Scientist: The target is type III pantothenate kinase from Bacteroidota.

Target sequence: MILIVDIGNTKTKLVWFKNNKPFKSAAFINTNFREFAVQARQYPFTSGIISCVKPTSESYKKWAKKNQLFFLSHNSKLPIKNLYQTPHTLGNDRLAAVVGAQELYPQKNILIIDAGTCITYDILTAKKEYLGGAISPGIYLRLKALHTFTGKLPLVSAKHKMHNLTGNNTQSSILSGVYNGTISEMDSIINKYHSVYKNLTVILTGGDAPYFEKALKNRIFARPELVITGLYKIFTLNNGK

Starting binder: MDKLFAKVPAEKRVEKFEKLDEKYPIAEVLEVKEDDNGSIYIFYRLEDGSVLKLYEDGTIELIEDYKKD

All structures and outcomes here are computed predictions, with no laboratory measurement behind them.

Take the binder's methionine 1 to arginine, valine 14 to glycine and isoleucine 26 to leucine. Met1 rests on target Arg41, Val14 on target Met1, Pro44, Phe45 and Thr46, and Ile26 makes a backbone hydrogen bond to target Lys24. Better, worse or equivalent?

Colleague: Far worse, by prediction, with no reliable pose. Glycine removes packing and can loosen a helix, but any of the three could be responsible.

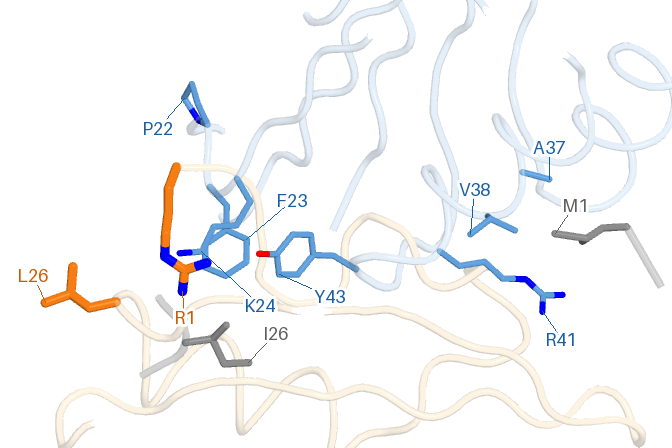
Isoleucine 26 to leucine and methionine 1 to arginine, overlaid on the earlier pose near target Lys24 and Arg41, with old side chains gray, new ones orange and target residues blue. These views use one predicted model apiece and draw its polar contacts as dashes; the text follows the consensus of the predictions, so the two can differ.

Scientist: Try glutamate 11 to tyrosine, arginine 13 to isoleucine and valine 14 to isoleucine, all in the first helix. Glu11 touches target Thr46, Arg13 grazes target Pro44, and Val14 packs beside both target residues. Is this worse than the incumbent, still the starting design?

Colleague: Yes, predicted binding is far worse, and the placement is uncertain. Extra bulk may crowd the target's loop, though no substitution is isolated.

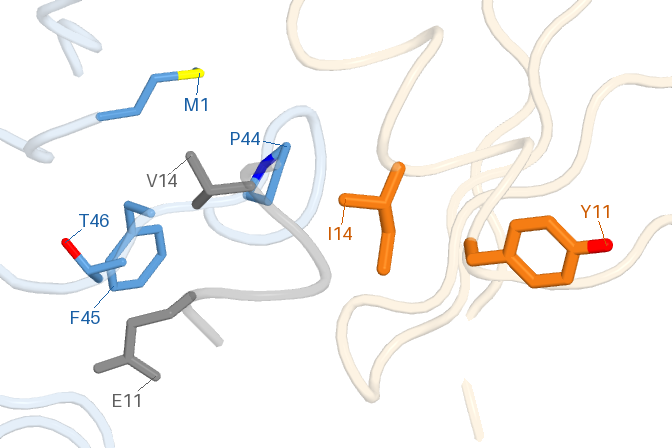
Valine 14 to isoleucine and glutamate 11 to tyrosine, overlaid on the earlier pose by target Pro44 to Thr46.

Scientist: Is binding lost with just glutamate 11 to proline, at that contact with target Thr46?

Colleague: Yes, predicted binding falls steeply, leaving no trustworthy pose. Proline may distort the helix or fit poorly against Thr46.

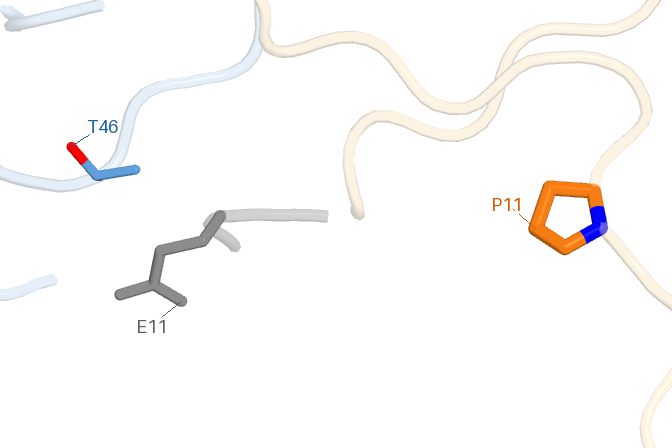
Glutamate 11 to proline, overlaid on the earlier pose at target Thr46.

Scientist: Helical Asp21 forms a salt bridge with target Lys18. Is aspartate 21 to methionine likely to hurt?

Colleague: Yes, it is expected to hurt badly, and no convincing complex emerges. A long, nonpolar side chain may suit this spot beside a lysine poorly.

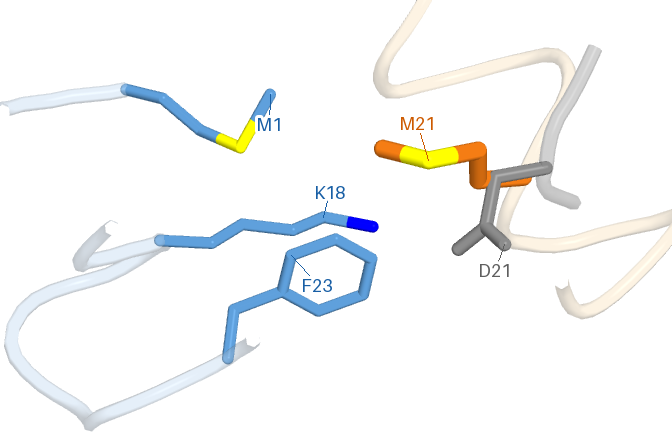
Aspartate 21 to methionine, with target Met1, Lys18 and Phe23.

Scientist: Consider aspartate 2 to lysine, alanine 6 to serine and glutamate 34 to leucine. In the opening loop, Asp2 grazes target Lys66 and Ala6 has no steady contact; neither does Glu34 in the first strand. Do they weaken or strengthen the association?

Colleague: They strengthen it in the prediction, making this the incumbent. Lys2 has no steady partner, Ser6 brushes target Arg41, and Leu34 brushes target Arg34 and Val38. Binder Met1 gains packing on target Phe33 and Ser59, and binder Leu4 on Phe33. Shedding two negative charges may help the loop settle, but the credit is shared.

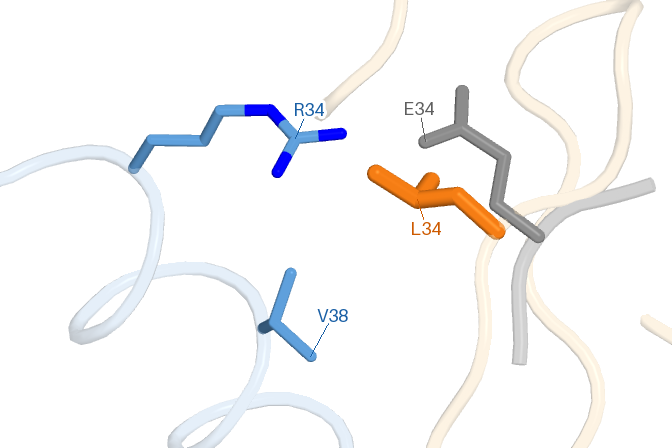
Glutamate 34 to leucine, with target Arg34 and Val38.

Scientist: Evaluate isoleucine 42 to threonine, in the second strand, where Ile42 packs against target Gln42.

Colleague: A far worse binder, as modelled. Thr42 only skims target Arg41 and Gln42, while binder Met1 loses target Ser59 and binder Leu4 loses target Phe33. The smaller, polar side chain probably supports the interface less well.

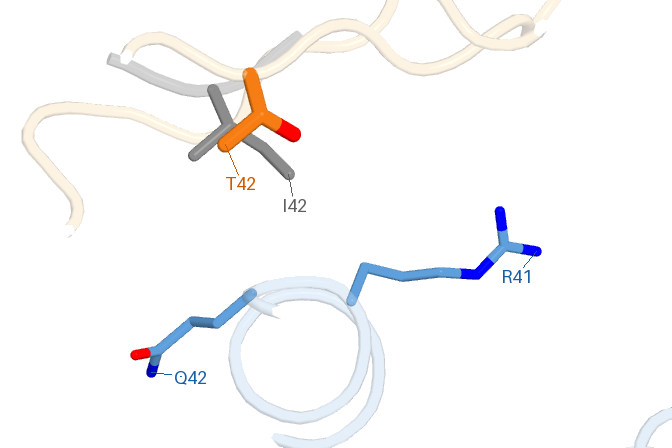
Isoleucine 42 to threonine, with target Arg41 and Gln42.

Scientist: Loop residue Ile26 bonds through its backbone to target Lys24. Does isoleucine 26 to valine bind worse than the incumbent?

Colleague: Yes, it is predicted to bind worse. The bond survives, but binder Leu4 loses target Phe33 and binder Glu18 loses target Lys18. Isoleucine's shape may help position the binder, though the local contacts don't show how.

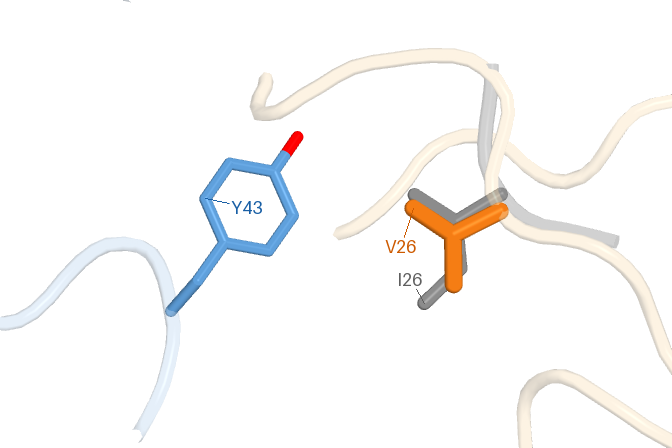
Isoleucine 26 to valine, with target Tyr43.

Scientist: In the opening loop, Phe5 lies against target Trp63 and Lys66. Is binding lost with phenylalanine 5 to proline?

Colleague: Yes, computed binding drops sharply, with no dependable pose. Proline restricts the backbone and removes an aromatic ring that likely suits the tryptophan and the lysine's carbon chain.

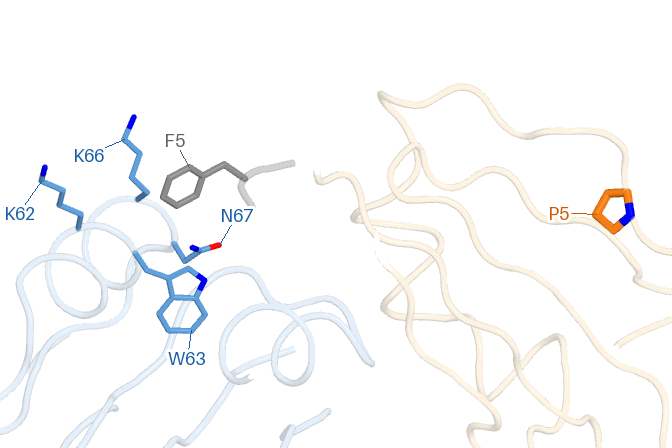
Phenylalanine 5 to proline, overlaid on the earlier pose near target Trp63 and Lys66.

Scientist: Ala10, Glu18 and Ile42 touch target Thr46, Lys18 and Gln42, respectively. Would alanine 10 to tryptophan, glutamate 18 to tryptophan and isoleucine 42 to tyrosine hurt?

Colleague: Yes, severely, according to the prediction, which cannot place the binder with confidence. Three large rings may overfill the interface, but their effects can't be separated.

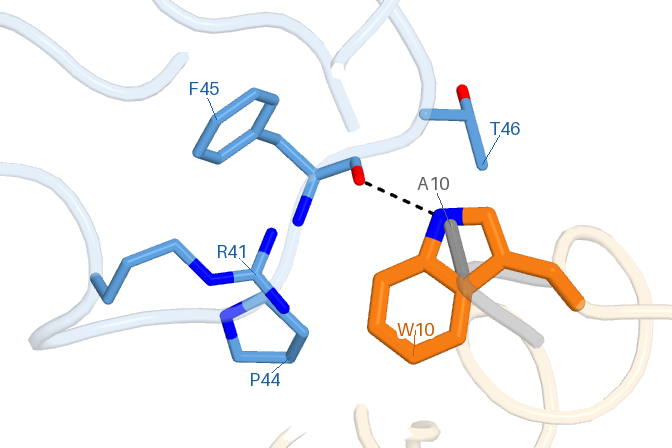
Alanine 10 to tryptophan, with target Arg41, Pro44, Phe45 and Thr46.

Scientist: Take arginine 13 to tyrosine, alanine 27 to leucine and valine 32 to threonine. Arg13 sits near the like charge of target Arg41. In the first strand, Ala27's backbone bonds to target Lys24, and Val32 packs on target Val38 and Gln42. Weaker or stronger?

Colleague: Much weaker in the model, with no settled pose. Any relief of charge repulsion is apparently outweighed, perhaps by putting a hydroxyl against nonpolar Val38, though the cause is unresolved.

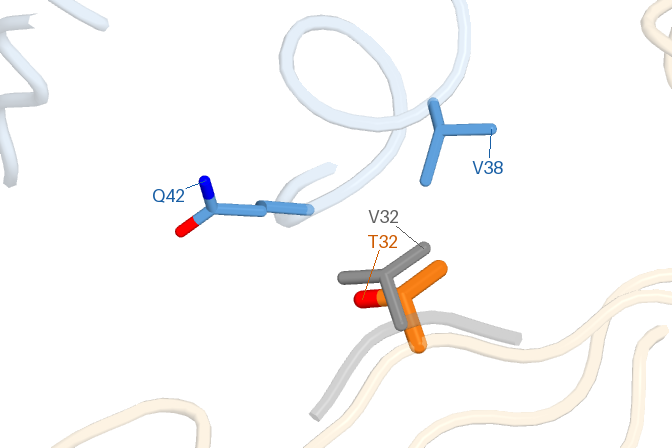
Valine 32 to threonine, with target Val38 and Gln42.

Scientist: How does leucine 4 to aspartate rate? This loop leucine packs against target Phe33, Arg34 and Ala37.

Colleague: Far worse, by prediction. Asp4 holds no steady contact, binder Met1 leaves target Phe33 and Ser59, and binder Phe5 leaves target Trp63. Binder Glu18 gains a contact with target Met1, but a charge on that largely hydrophobic patch seems to dislodge the loop.

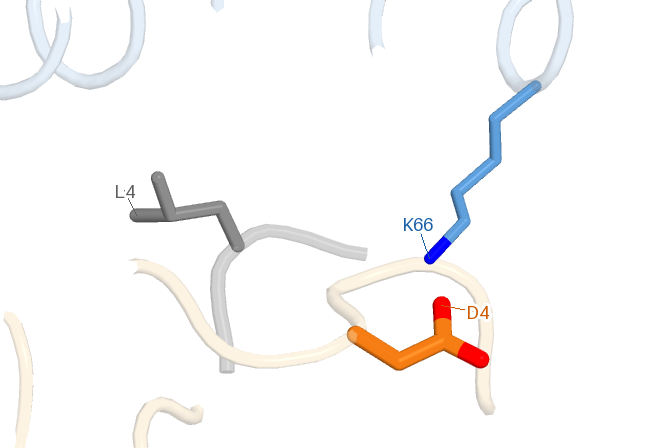
Leucine 4 to aspartate, with the old binder overlaid on the new pose and target Lys66 drawn.

Scientist: Ile40, in the second strand, leans on target Arg41. Is isoleucine 40 to tyrosine worse than the incumbent?

Colleague: No, predicted binding is about the same, and the incumbent stays. Tyr40 also packs on Arg41, whose long side chain can probably lie against either residue.

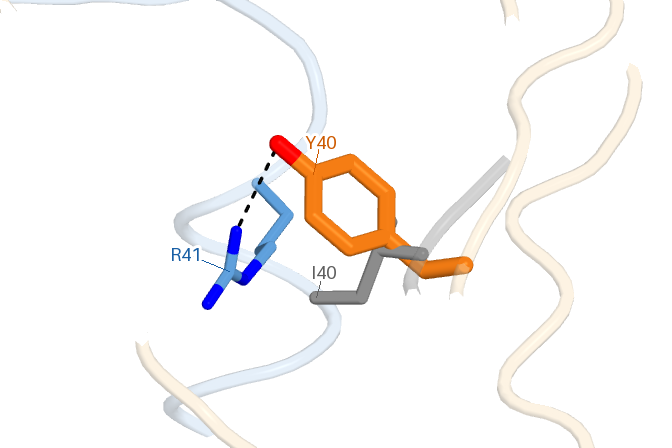
Isoleucine 40 to tyrosine, with target Arg41.

Scientist: Phe5 touches target Trp63 and Lys66, helical Phe17 touches target Met1, Phe23, Tyr43 and Pro44, and strand residue Val29 touches target Gln42 and Tyr43. Is binding lost with phenylalanine 5 to tyrosine, phenylalanine 17 to leucine and valine 29 to glutamate?

Colleague: Yes, predicted binding declines greatly, and the pose is unreliable. Three nonpolar contacts change together, so none can be singled out.

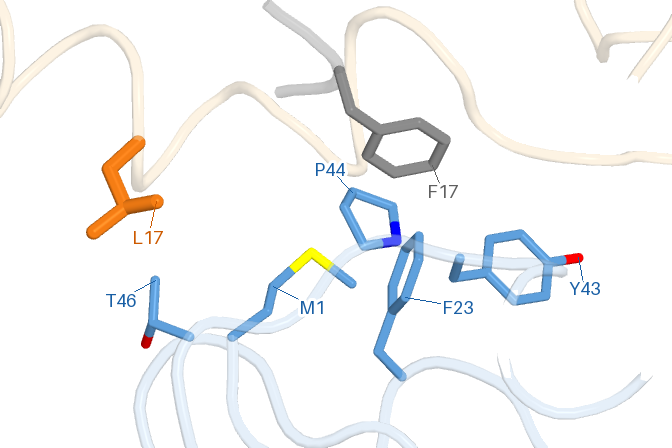
Phenylalanine 17 to leucine, overlaid on the earlier pose among target Met1, Phe23, Tyr43 and Pro44.

Scientist: Is phenylalanine 5 to asparagine, at that same contact with target Trp63 and Lys66, likely to hurt?

Colleague: Yes, it is expected to. Asn5 finds no steady partner, and binder Met1, Leu4 and Ile42 lose target Ser59, Phe33 and Gln42, respectively. Together with the proline variant, this suggests the ring anchors the loop.

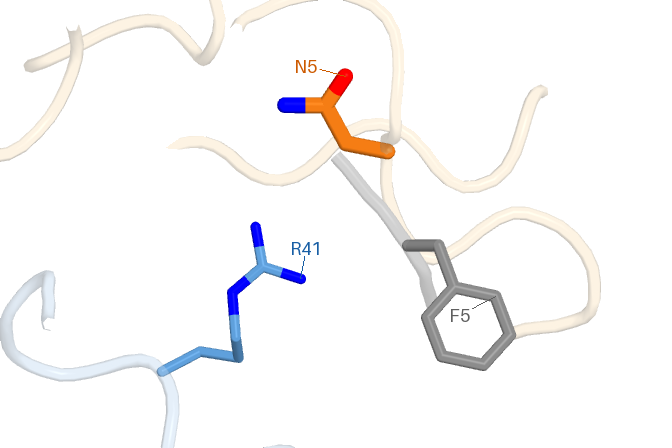
Phenylalanine 5 to asparagine, with the old binder overlaid on the new pose and target Arg41 drawn.

Scientist: In the incumbent, Asp21 pairs with target Lys18 and packs on target Phe23. Does aspartate 21 to asparagine weaken or strengthen the association?

Colleague: It strengthens the predicted association and becomes the incumbent. Asn21 only lightly touches both residues, so the contacts don't explain the gain. Given the methionine result, a compact polar side chain may matter more than the salt bridge.

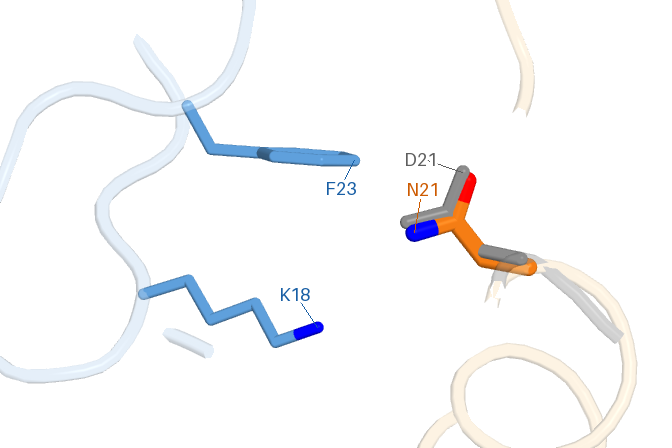
Aspartate 21 to asparagine, with target Lys18 and Phe23.

Scientist: Evaluate alanine 27 to lysine, where the backbone bonds to target Lys24.

Colleague: Equivalent in the prediction, so alanine stays. Lys27 keeps the bond, presumably because it doesn't involve the side chain.

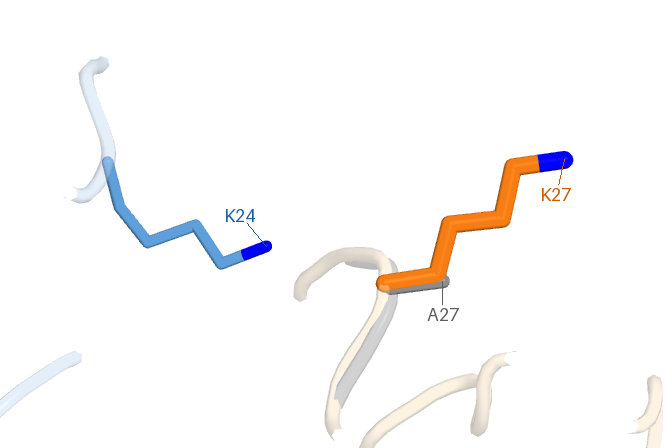
Alanine 27 to lysine, with target Lys24.

Scientist: Val29 packs against target Gln42 and Tyr43. Is valine 29 to alanine worse than the incumbent?

Colleague: No, it is predicted to bind better and takes over as incumbent. Ala29 keeps both contacts and adds a backbone hydrogen bond to Tyr43. Binder Val32 gains target Arg41, although binder Leu4 loses target Phe33. The smaller side chain probably lets the strand sit closer.

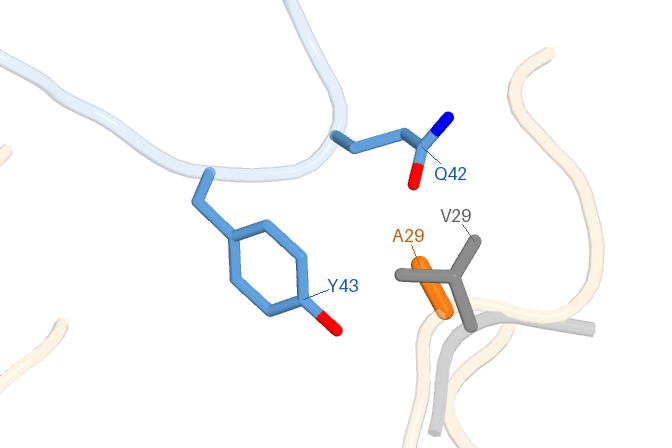
Valine 29 to alanine, with target Gln42 and Tyr43.

Scientist: Is binding lost with phenylalanine 17 to leucine, glutamate 18 to serine and glutamate 28 to glutamine? Phe17 nestles among target Met1, Phe23, Tyr43 and Pro44. Glu18 grazes target Met1 and Lys18, and Glu28 grazes target Lys24 and Tyr43.

Colleague: Yes, modelled binding falls heavily, with no credible pose. Leucine may underfill that aromatic-rich site. Both variants carrying it fare badly, but neither isolates it.

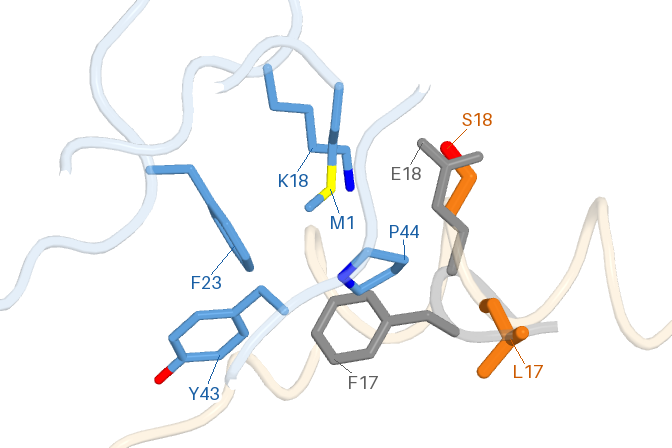
Phenylalanine 17 to leucine and glutamate 18 to serine, overlaid on the earlier pose near target Lys18, Phe23 and Tyr43.

Scientist: Which design is best overall?

Colleague: The one carrying Lys2, Ser6, Asn21, Ala29 and Leu34. It has a confidently modelled interface and is predicted to bind far better than the start.

Final binder: MKKLFSKVPAEKRVEKFEKLNEKYPIAEALEVKLDDNGSIYIFYRLEDGSVLKLYEDGTIELIEDYKKD

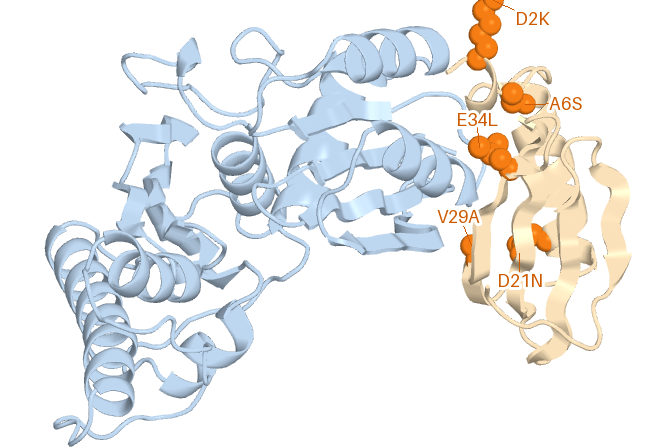
The final complex, with the target pale blue, the binder pale orange and side chains that differ from the start as orange spheres.

Scientist: What does this target want from a binder?

Colleague: The predictions favor a hydrophobic opening loop, with Leu4 against target Arg34 and Ala37, and Phe5 against target Trp63 and Lys66. The first helix lays Val14 and Phe17 over the surface around target Pro44, though both were only changed in combinations. Position 21 does best with compact, neutral asparagine.

Farther along, they favor isoleucine at 26 and 42, little alanine at 29, and backbone hydrogen bonds to target Lys24, Gln42 and Tyr43. Binder Val32 packs against the target's helix, and binder Glu56 forms a salt bridge with target Arg41. Position 27 tolerates lysine, and 40 tolerates tyrosine.

They disfavor proline at 5 or 11, methionine at 21, small polar replacements at 4, 5 or 42, and adding several bulky rings at once.